# Side-chain replacements in a minibinder against a TfoX/Sxy family protein

A phenylalanine, the second of an adjacent pair in a target loop, was the landmark of this site. The target was a TfoX/Sxy family protein from Pseudomonadota, possibly a single domain of it, and the binder was a helical 93-residue minibinder. All structures and outcomes here were computed, not measured.

Target sequence: MPAGAKDAHRFDDLFSEFGPIKLRRFFGGEGIYAGDVMIGMVFNNDTIYFKTDAETRKAFDAEKSKPFTFYKGKELVTTTWLSLPDRLYDDPEELAQWARAALKVAEASPTAKKKARKASPASRAPRKQR

Starting binder: SNYFNDPEVDEFAAYMYAPIVVAVLEKNKGLSLKKAFRKVVKALKKVYGDELNYSEELLKLTLRVARKLAKEKGIDKVTDDDIGKIVDDVMAQ

Folding the sequences together gives this model.
């Protein structure tokens, strides 16, 4: 399949049980957004990766899921975004459960909390204005 | 925009974009870091159109990485003040 001309709605049916999503482009792929929250990304020939934490990744690890990786110069970086198990591409109901877990992780992330409480110096209290 | 950044994704994107900025500097002797970055952003918009999604934090990280890479290659010794102005000026577009 040719790259770069992909239908922005191609995953809408897959996410039908989760709810509306938007694909927004970035380098080499798309971010998957629920509202303004990035819960996943599409990269490497339409592979979906979901955001995980230490708890939610257990389900991905139990499958043949692999982390999204990239090079930072010559160093390989392994992220906490893990590939959607192949079987879920045909299971919108179960995919919705995994997508809801990814949303919960994304909403709890430091970036989401930082955005919500940007004007609160108390969040940096341990430094004490050195 | 409605783009909510994840730090891992921003780092990935910055490390993909910054070498492109440095390559523009290498191919265009005397071009400022600001102008090189503008060329890259313009090219990305041509490829991705209005769907290009980036944030202030992504732009700042990209410029910091590009400055670091340029220094490592011996291209333009840029002070922190100059880099700060470049970041602010790019955001004014």
């Amino acid at each position: 399949m040719p790259a770069g001309a992909k239908d922005a709605h191609r995953f809408d049916d897959l996410f039908s049980e989760f709810g509306p999503i938007k694909l927004r482009r970035f380098f080499g792929g798309e971010g998957i957004y629920a509202g303004d929250v990035m819960i996943g990304m599409v990269f490497n020939n339409d592979t979906i990766y979901f955001k995980t934490d230490a708890e939610t990744r257990k389900a991905f690890d139990a499958e043949k899921s692999k982390p999204f990786t990239f090079y930072k110069g010559k160093e390989l970086v392994t992220t906490t975004w893990l590939s959607l198990p192949d079987r879920l591409y045909d299971d919108p109901e179960e995919l919705a459960q995994w997508a809801r877990a990814a949303l919960k992780v994304a909403e709890a992330s430091p970036t989401a909390k930082k955005k919500a409480r940007k004007a609160s110096p108390a969040s940096r209290a341990p430094r004490k204005q050195r | 925009s409605n783009y909510f950044n994840d730090p891992e994704v921003d780092e990935f994107a910055a490390y993909m974009y910054a070498p492109i900025v440095v390559a523009v500097l290498e191919k265009n002797k005397g071009l400022s870091l600001k102008k090189a970055f503008r060329k890259v952003v313009k090219a990305l918009k041509k490829v991705y159109g209005d769907e290009l999604n980036y944030s202030e934090e992504l732009l700042k990280l990209t410029l910091r990485v590009a400055r670091k890479l340029a220094k490592e290659k011996g291209i333009d010794k840029v002070t922190d003040d100059d880099i700060g102005k470049i970041v602010d000026d790019v955001m004014a577009q």

Initially, the binder's first helix lay against target F26, F27, F70 and W81, while a later loop ran beside target R25. Each trial modified the incumbent, meaning the best design so far, and was compared with it.

## Trial 1: N2L/E8R/Y48F

With N2L/E8R/Y48F, predicted affinity fell sharply. Binder E8 had hydrogen-bonded to target T80 and W81, and arginine, which reverses the charge, may have suited those donors poorly. Binder N2 had only grazed target D36, and Y48 had rested on target R25. The variant could not be placed reliably, so its contacts were unknown.

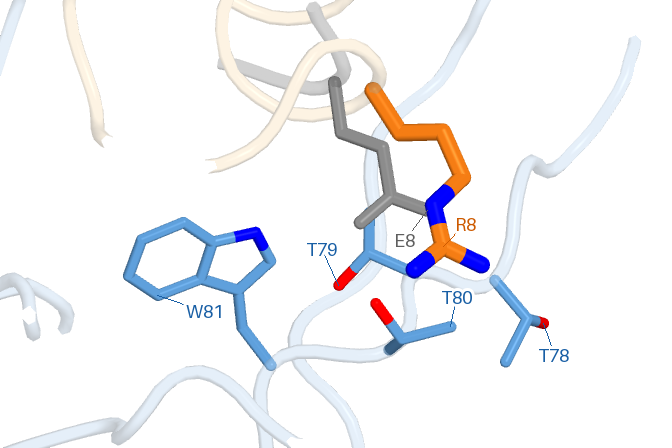
E8R overlaid on the earlier pose near target T79, T80 and W81, with the old side chain gray, the new one orange and target residues blue. Only one of the repeated predictions is pictured each time, with dashes for its possible hydrogen bonds; the text goes by what most predictions agree on, which may be fewer bonds.

## Trial 2: D6E

Predicted binding after D6E was reduced. In the binder's opening loop, D6 had formed a salt bridge with target K51 and a hydrogen bond with W81. Glutamate kept the bridge and reached target S109 and T111, but lost the bond to W81, suggesting that length mattered as well as charge.

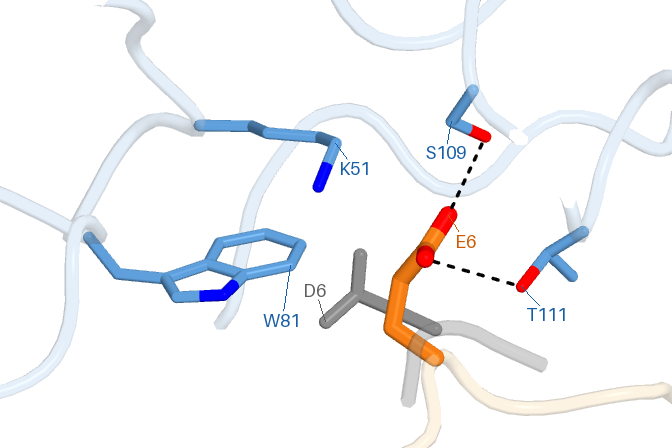
D6E among target K51, W81, S109 and T111.

## Trial 3: F4V/E8D/Y48R

In the F4V/E8D/Y48R variant, the modelled hold was weaker. The pose moved, and binder V4 lacked the backbone bond that F4 had made to target D36. The shorter binder D8 lost the hydrogen bonds to target T80 and W81, while R48 put positive charge beside target R25. Any of these could have contributed.

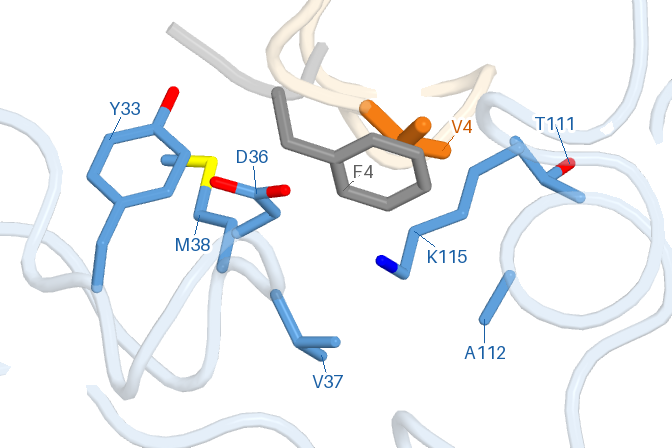
F4V near target D36, V37, T111, A112 and K115.

## Trial 4: D6N/Y48A/G49D

D6N/Y48A/G49D lowered predicted affinity. Asparagine removed the charge that paired with target K51, and alanine removed the ring beside target R25. Binder G49 had made no stable contact. No dependable pose emerged to distinguish these effects.

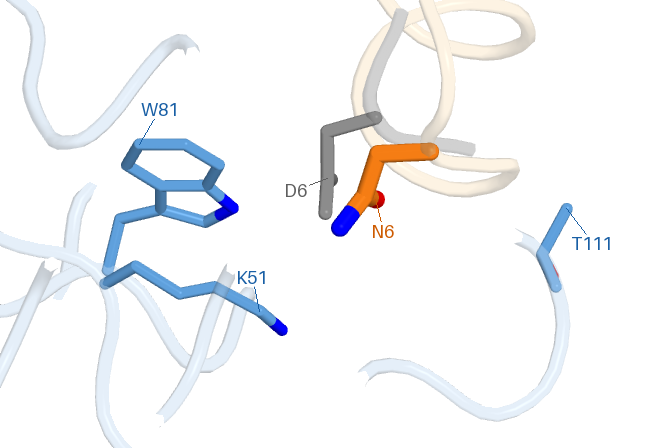
D6N beside target K51, W81 and T111.

## Trial 5: D6W

Binding after D6W was computed to be weaker. The large ring touched target M38, A106 and S109 and bonded to M38's backbone, but gave up the K51 salt bridge and W81 hydrogen bond. Binder E8 also lost target T80. Extra surface apparently could not replace those polar contacts.

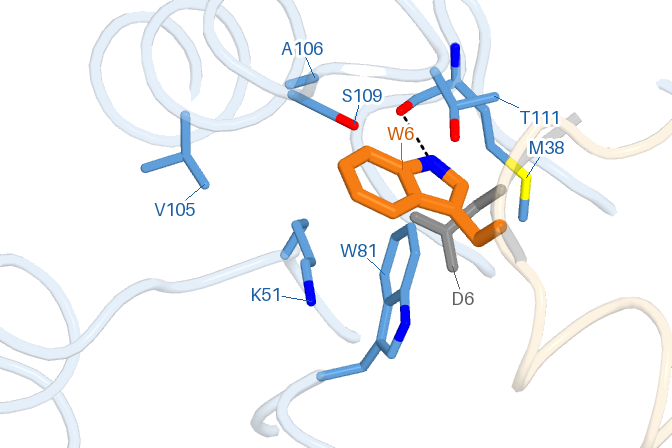
D6W among target M38, K51, W81, A106 and S109.

## Trial 6: I20V/L52I/N53D

In the I20V/L52I/N53D variant, the predicted hold was about the same, and the incumbent stayed. Binder positions 20 and 52 were marginal contacts before and contributed little afterwards. Binder D53 lost the contact with target R24 and the backbone bond to R25, at no evident net cost.

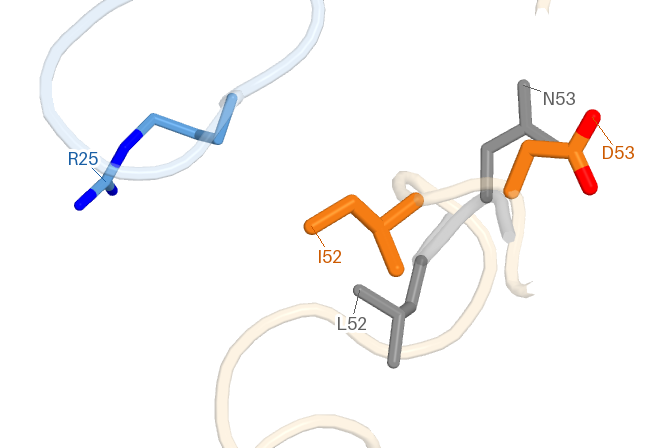
N53D and L52I near target R25, with the old binder overlaid on the new pose.

## Trial 7: E11K/N53D/D80E

With E11K/N53D/D80E, predicted affinity rose greatly, and this became the incumbent. Binder K11 exchanged a salt bridge to target K72 for a like-charge approach, which hardly explained a gain. Binder D53 kept its backbone bond to target R25, and position 80 stayed off the interface.

The pose shifted, bringing binder F12 and A13 against target F27 and binder Y15 against target Y71, while binder E8 left target W81. Better seating on the aromatics may have helped, but no single replacement could be credited.

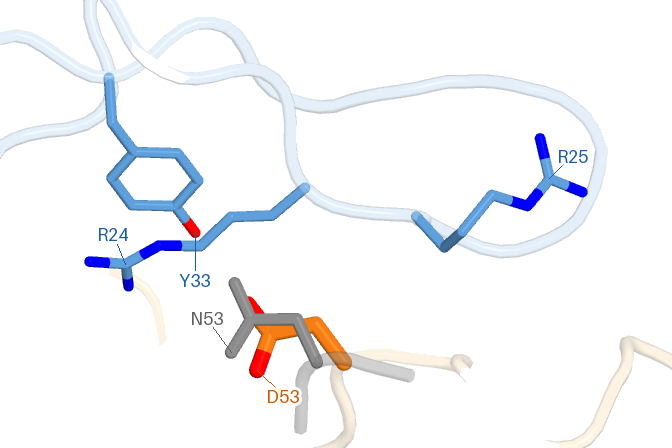
N53D beside target R24, R25 and Y33.

## Trial 8: L52M

Predicted binding after L52M improved, and the replacement was kept. Binder L52, in the loop after helix 2, by now touched target F26 and F27. Methionine retained both and added target R25, probably because its longer, flexible chain could reach along the arginine while staying against the rings.

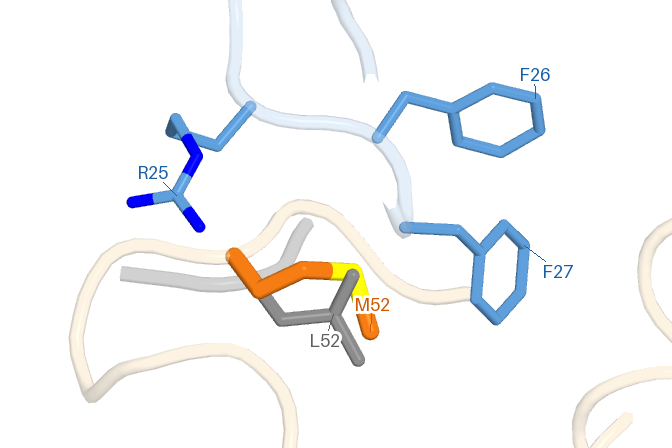
L52M against target R25, F26 and F27.

## Trial 9: Y17L/F37Y/E57D

In the Y17L/F37Y/E57D variant, the modelled hold was stronger, and all three were carried forward. Binder L17, on helix 1, lay against target F27 as tyrosine had, so an aromatic ring was unnecessary there. Binder positions 37 and 57 made no lasting contact, leaving the gain unexplained.

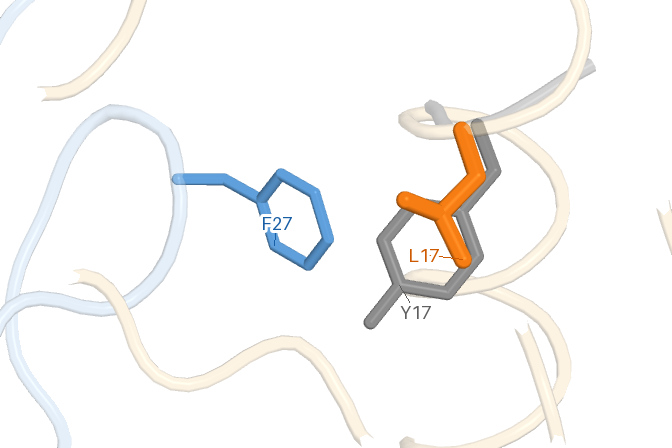
Y17L against target F27.

## Trial 10: D6N/A13F/E56Q

D6N/A13F/E56Q cut predicted affinity steeply. The binder lost its charged partner for target K51, gained a large ring where A13 had met target F27, and lost the charge on the residue touching target P126. Crowding and a missing salt bridge were plausible causes, but the pose was too uncertain to tell.

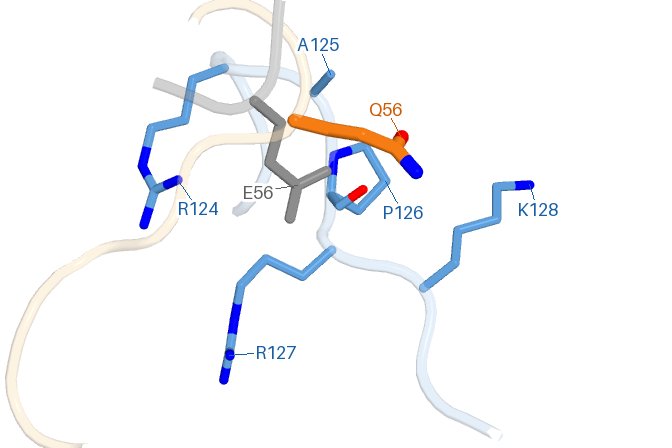
E56Q overlaid on the earlier pose near target R124, P126 and R127.

## Trial 11: D6T/V9I/L17F

Predicted binding after D6T/V9I/L17F was greatly reduced. Binder T6 kept the hydrogen bond to target W81 but could not form the K51 salt bridge. Binder I9 and F17 kept their predecessors' hydrophobic partners. The pose also moved, breaking binder E8's bonds to target T80.

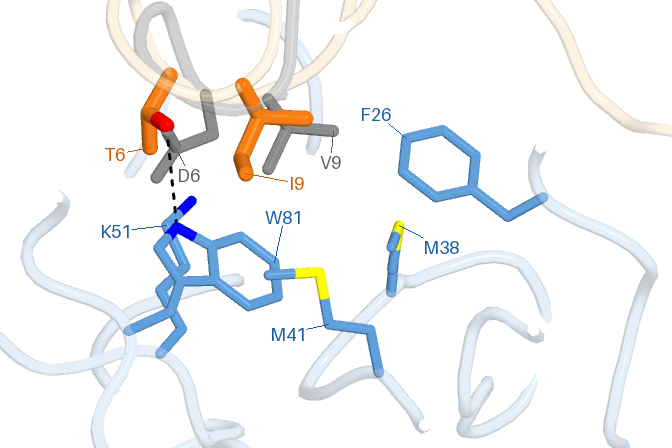
V9I and D6T among target F26, M41, K51 and W81.

## Trial 12: M52E

In the M52E variant, the computed hold was much weaker. Glutamate lost methionine's contacts with target R25, F26 and F27, and the binder shifted, breaking D53's backbone bond to target R25. A carboxylate was probably too costly to bury against the rings, despite the nearby arginine.

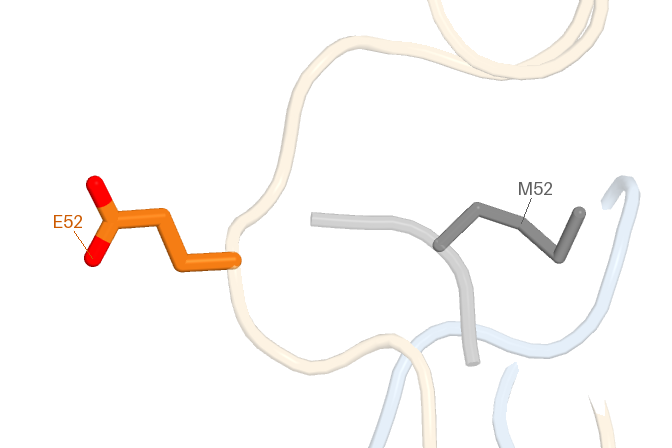
M52E with the old binder overlaid on the new pose, and no target residue near enough to draw.

## Trial 13: N5T/A13M/G84Y

With N5T/A13M/G84Y, predicted affinity dropped sharply. Binder N5 had hydrogen-bonded to target K51, S109 and the backbones of A106 and A112, and threonine kept none of this. In the altered pose, binder M13 added target F26 and binder Y84 reached target K72 and G73, evidently without compensating.

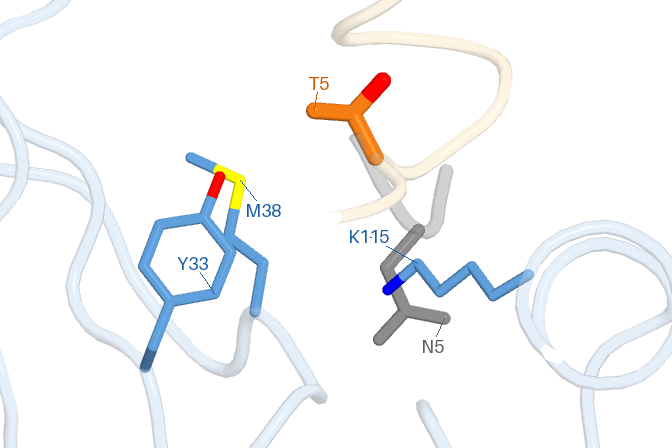
N5T near target Y33, M38 and K115, with the old binder overlaid on the new pose.

## Trial 14: K11Y/A13L/R38Q

Modelled binding after K11Y/A13L/R38Q was far weaker. Binder Y11 replaced the charge repulsion with a hydrogen bond to target K72 and touched F70 and V77. Binder L13 added target F26, and position 38 stayed clear. However, the binder moved and its Y15 lost target Y71 and G73, so local gains may have come at the expense of overall fit.

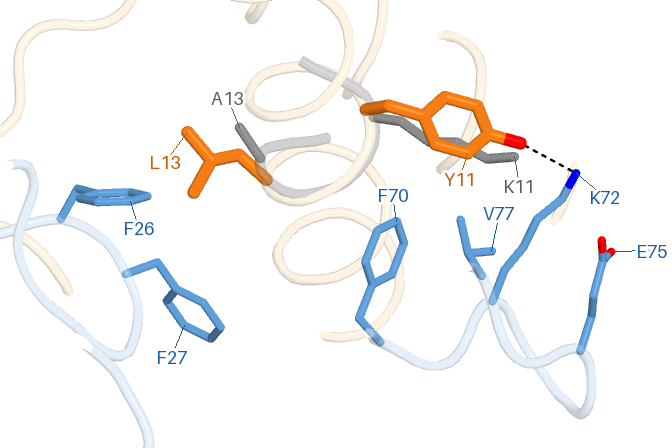
K11Y and A13L beside target F26, F27, F70, K72 and V77.

## Trial 15: E80R

In the E80R variant, the predicted hold was weaker. Neither residue at this helix 4 position made steady target contact, yet the pose changed and the binder lost bonds to target R25 and Y33. Added positive charge may have been unfavorable toward this lysine- and arginine-rich site, though no direct contact showed it.

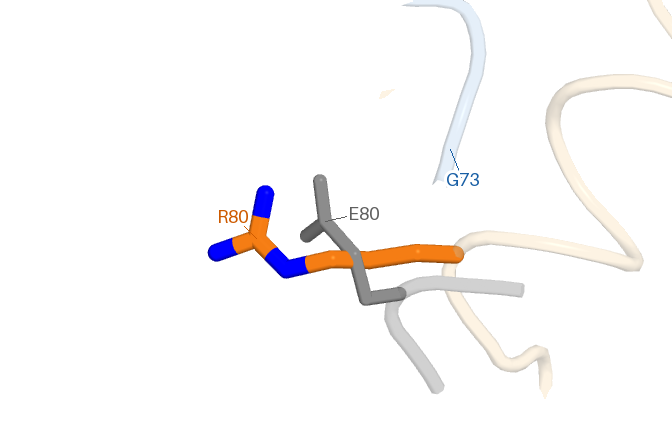
E80R with target G73 nearby.

## Trial 16: E8D/Y48T/E56P

E8D/Y48T/E56P brought a large fall in predicted affinity. Binder D8 kept the bonds to target T80 this time. Binder T48 lost tyrosine's contact with target F27 and its backbone bond to R25, and P56 left target P126. Binder M52 and D53 also came away from target R25, suggesting that this edge had loosened.

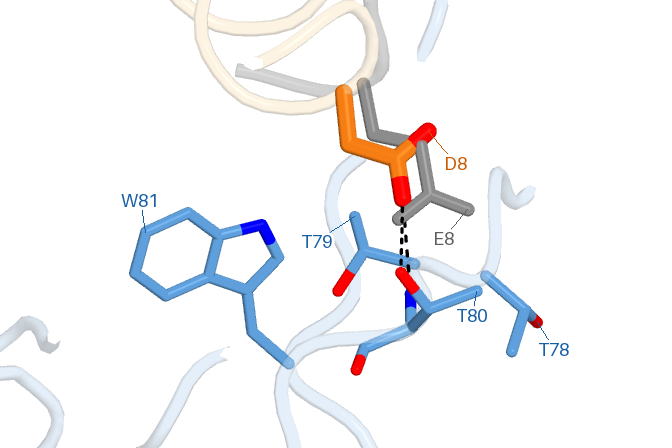
D8 replacing E8 beside target T79, T80 and W81.

## Trial 17: A13F/K45A/S55W

Computed binding after A13F/K45A/S55W was much reduced. Binder F13 and W55 both reached target F27, and A45 removed a like-charge approach to target R127. But the pose shifted, and binder V9 and F12 lost target F26. The added bulk may have displaced existing packing.

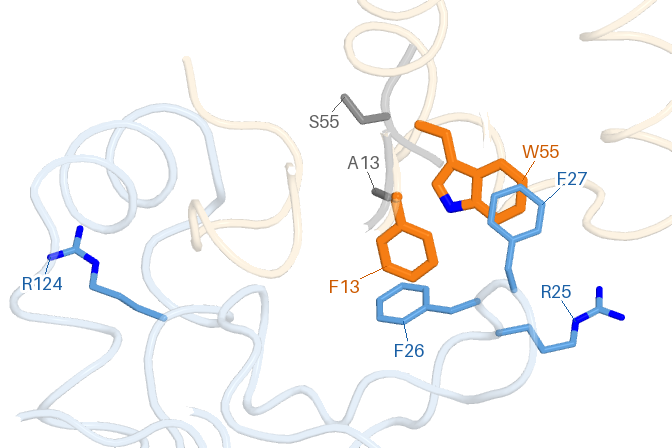
A13F and S55W near target R25, F26, F27 and R124.

## Trial 18: L33A

In the L33A variant, the modelled hold was far weaker. This helix 2 position had no steady target contact in either form, although the pose moved. Leucine may have supported the binder's own fold, but the interface contacts offered no explanation.

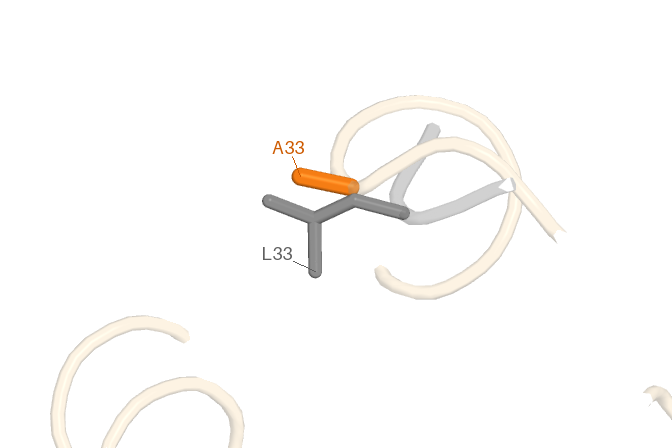
L33A, with no target residue close enough to draw.

## The resulting design

The best design came from trial 9 and carried E11K/Y17L/F37Y/L52M/N53D/E57D/D80E. Its predicted binding was far better than the starting binder's, with a confidently modelled interface.

Final binder: SNYFNDPEVDKFAAYMLAPIVVAVLEKNKGLSLKKAYRKVVKALKKVYGDEMDYSEDLLKLTLRVARKLAKEKGIDKVTEDDIGKIVDDVMAQ

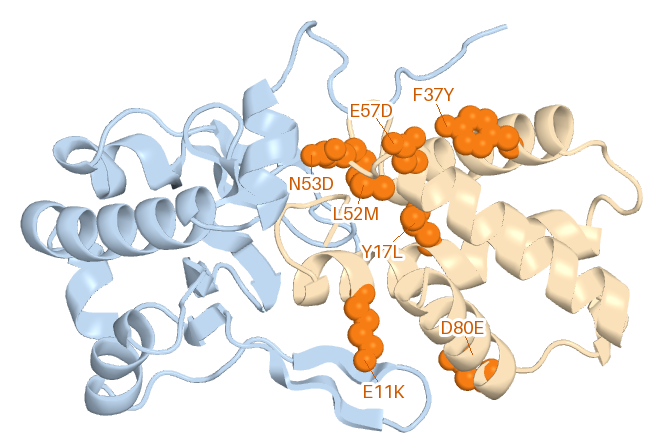
The final complex, with the target pale blue, the binder pale orange and side chains differing from the start as orange spheres.

## What this target wanted from a binder

The predictions favored hydrophobic cover for target F26 and F27, supplied by binder V9, F12, A13, M16, L17, Y48 and M52. Binder F12 also reached target F43, F68 and F70, while Y15 met target Y71, K72 and G73. At position 52, methionine did better than leucine and far better than glutamate. Position 13 seemed best left small, although larger residues were only tried in combinations.

Among the polar contacts, the predictions favored aspartate at binder position 6, where it engaged both target K51 and W81. Binder N5 bonded around target S109, E8 held target T80, and the backbones of Y48 and D53 secured target R25. Every variant that replaced N5, E8 or Y48 fared worse, though none isolated those positions.

The modelled results argued against charge at position 52, added bulk around the target's phenylalanine pair, and the replacements E80R and L33A away from the interface. New contacts were a poor guide whenever established ones were lost in exchange.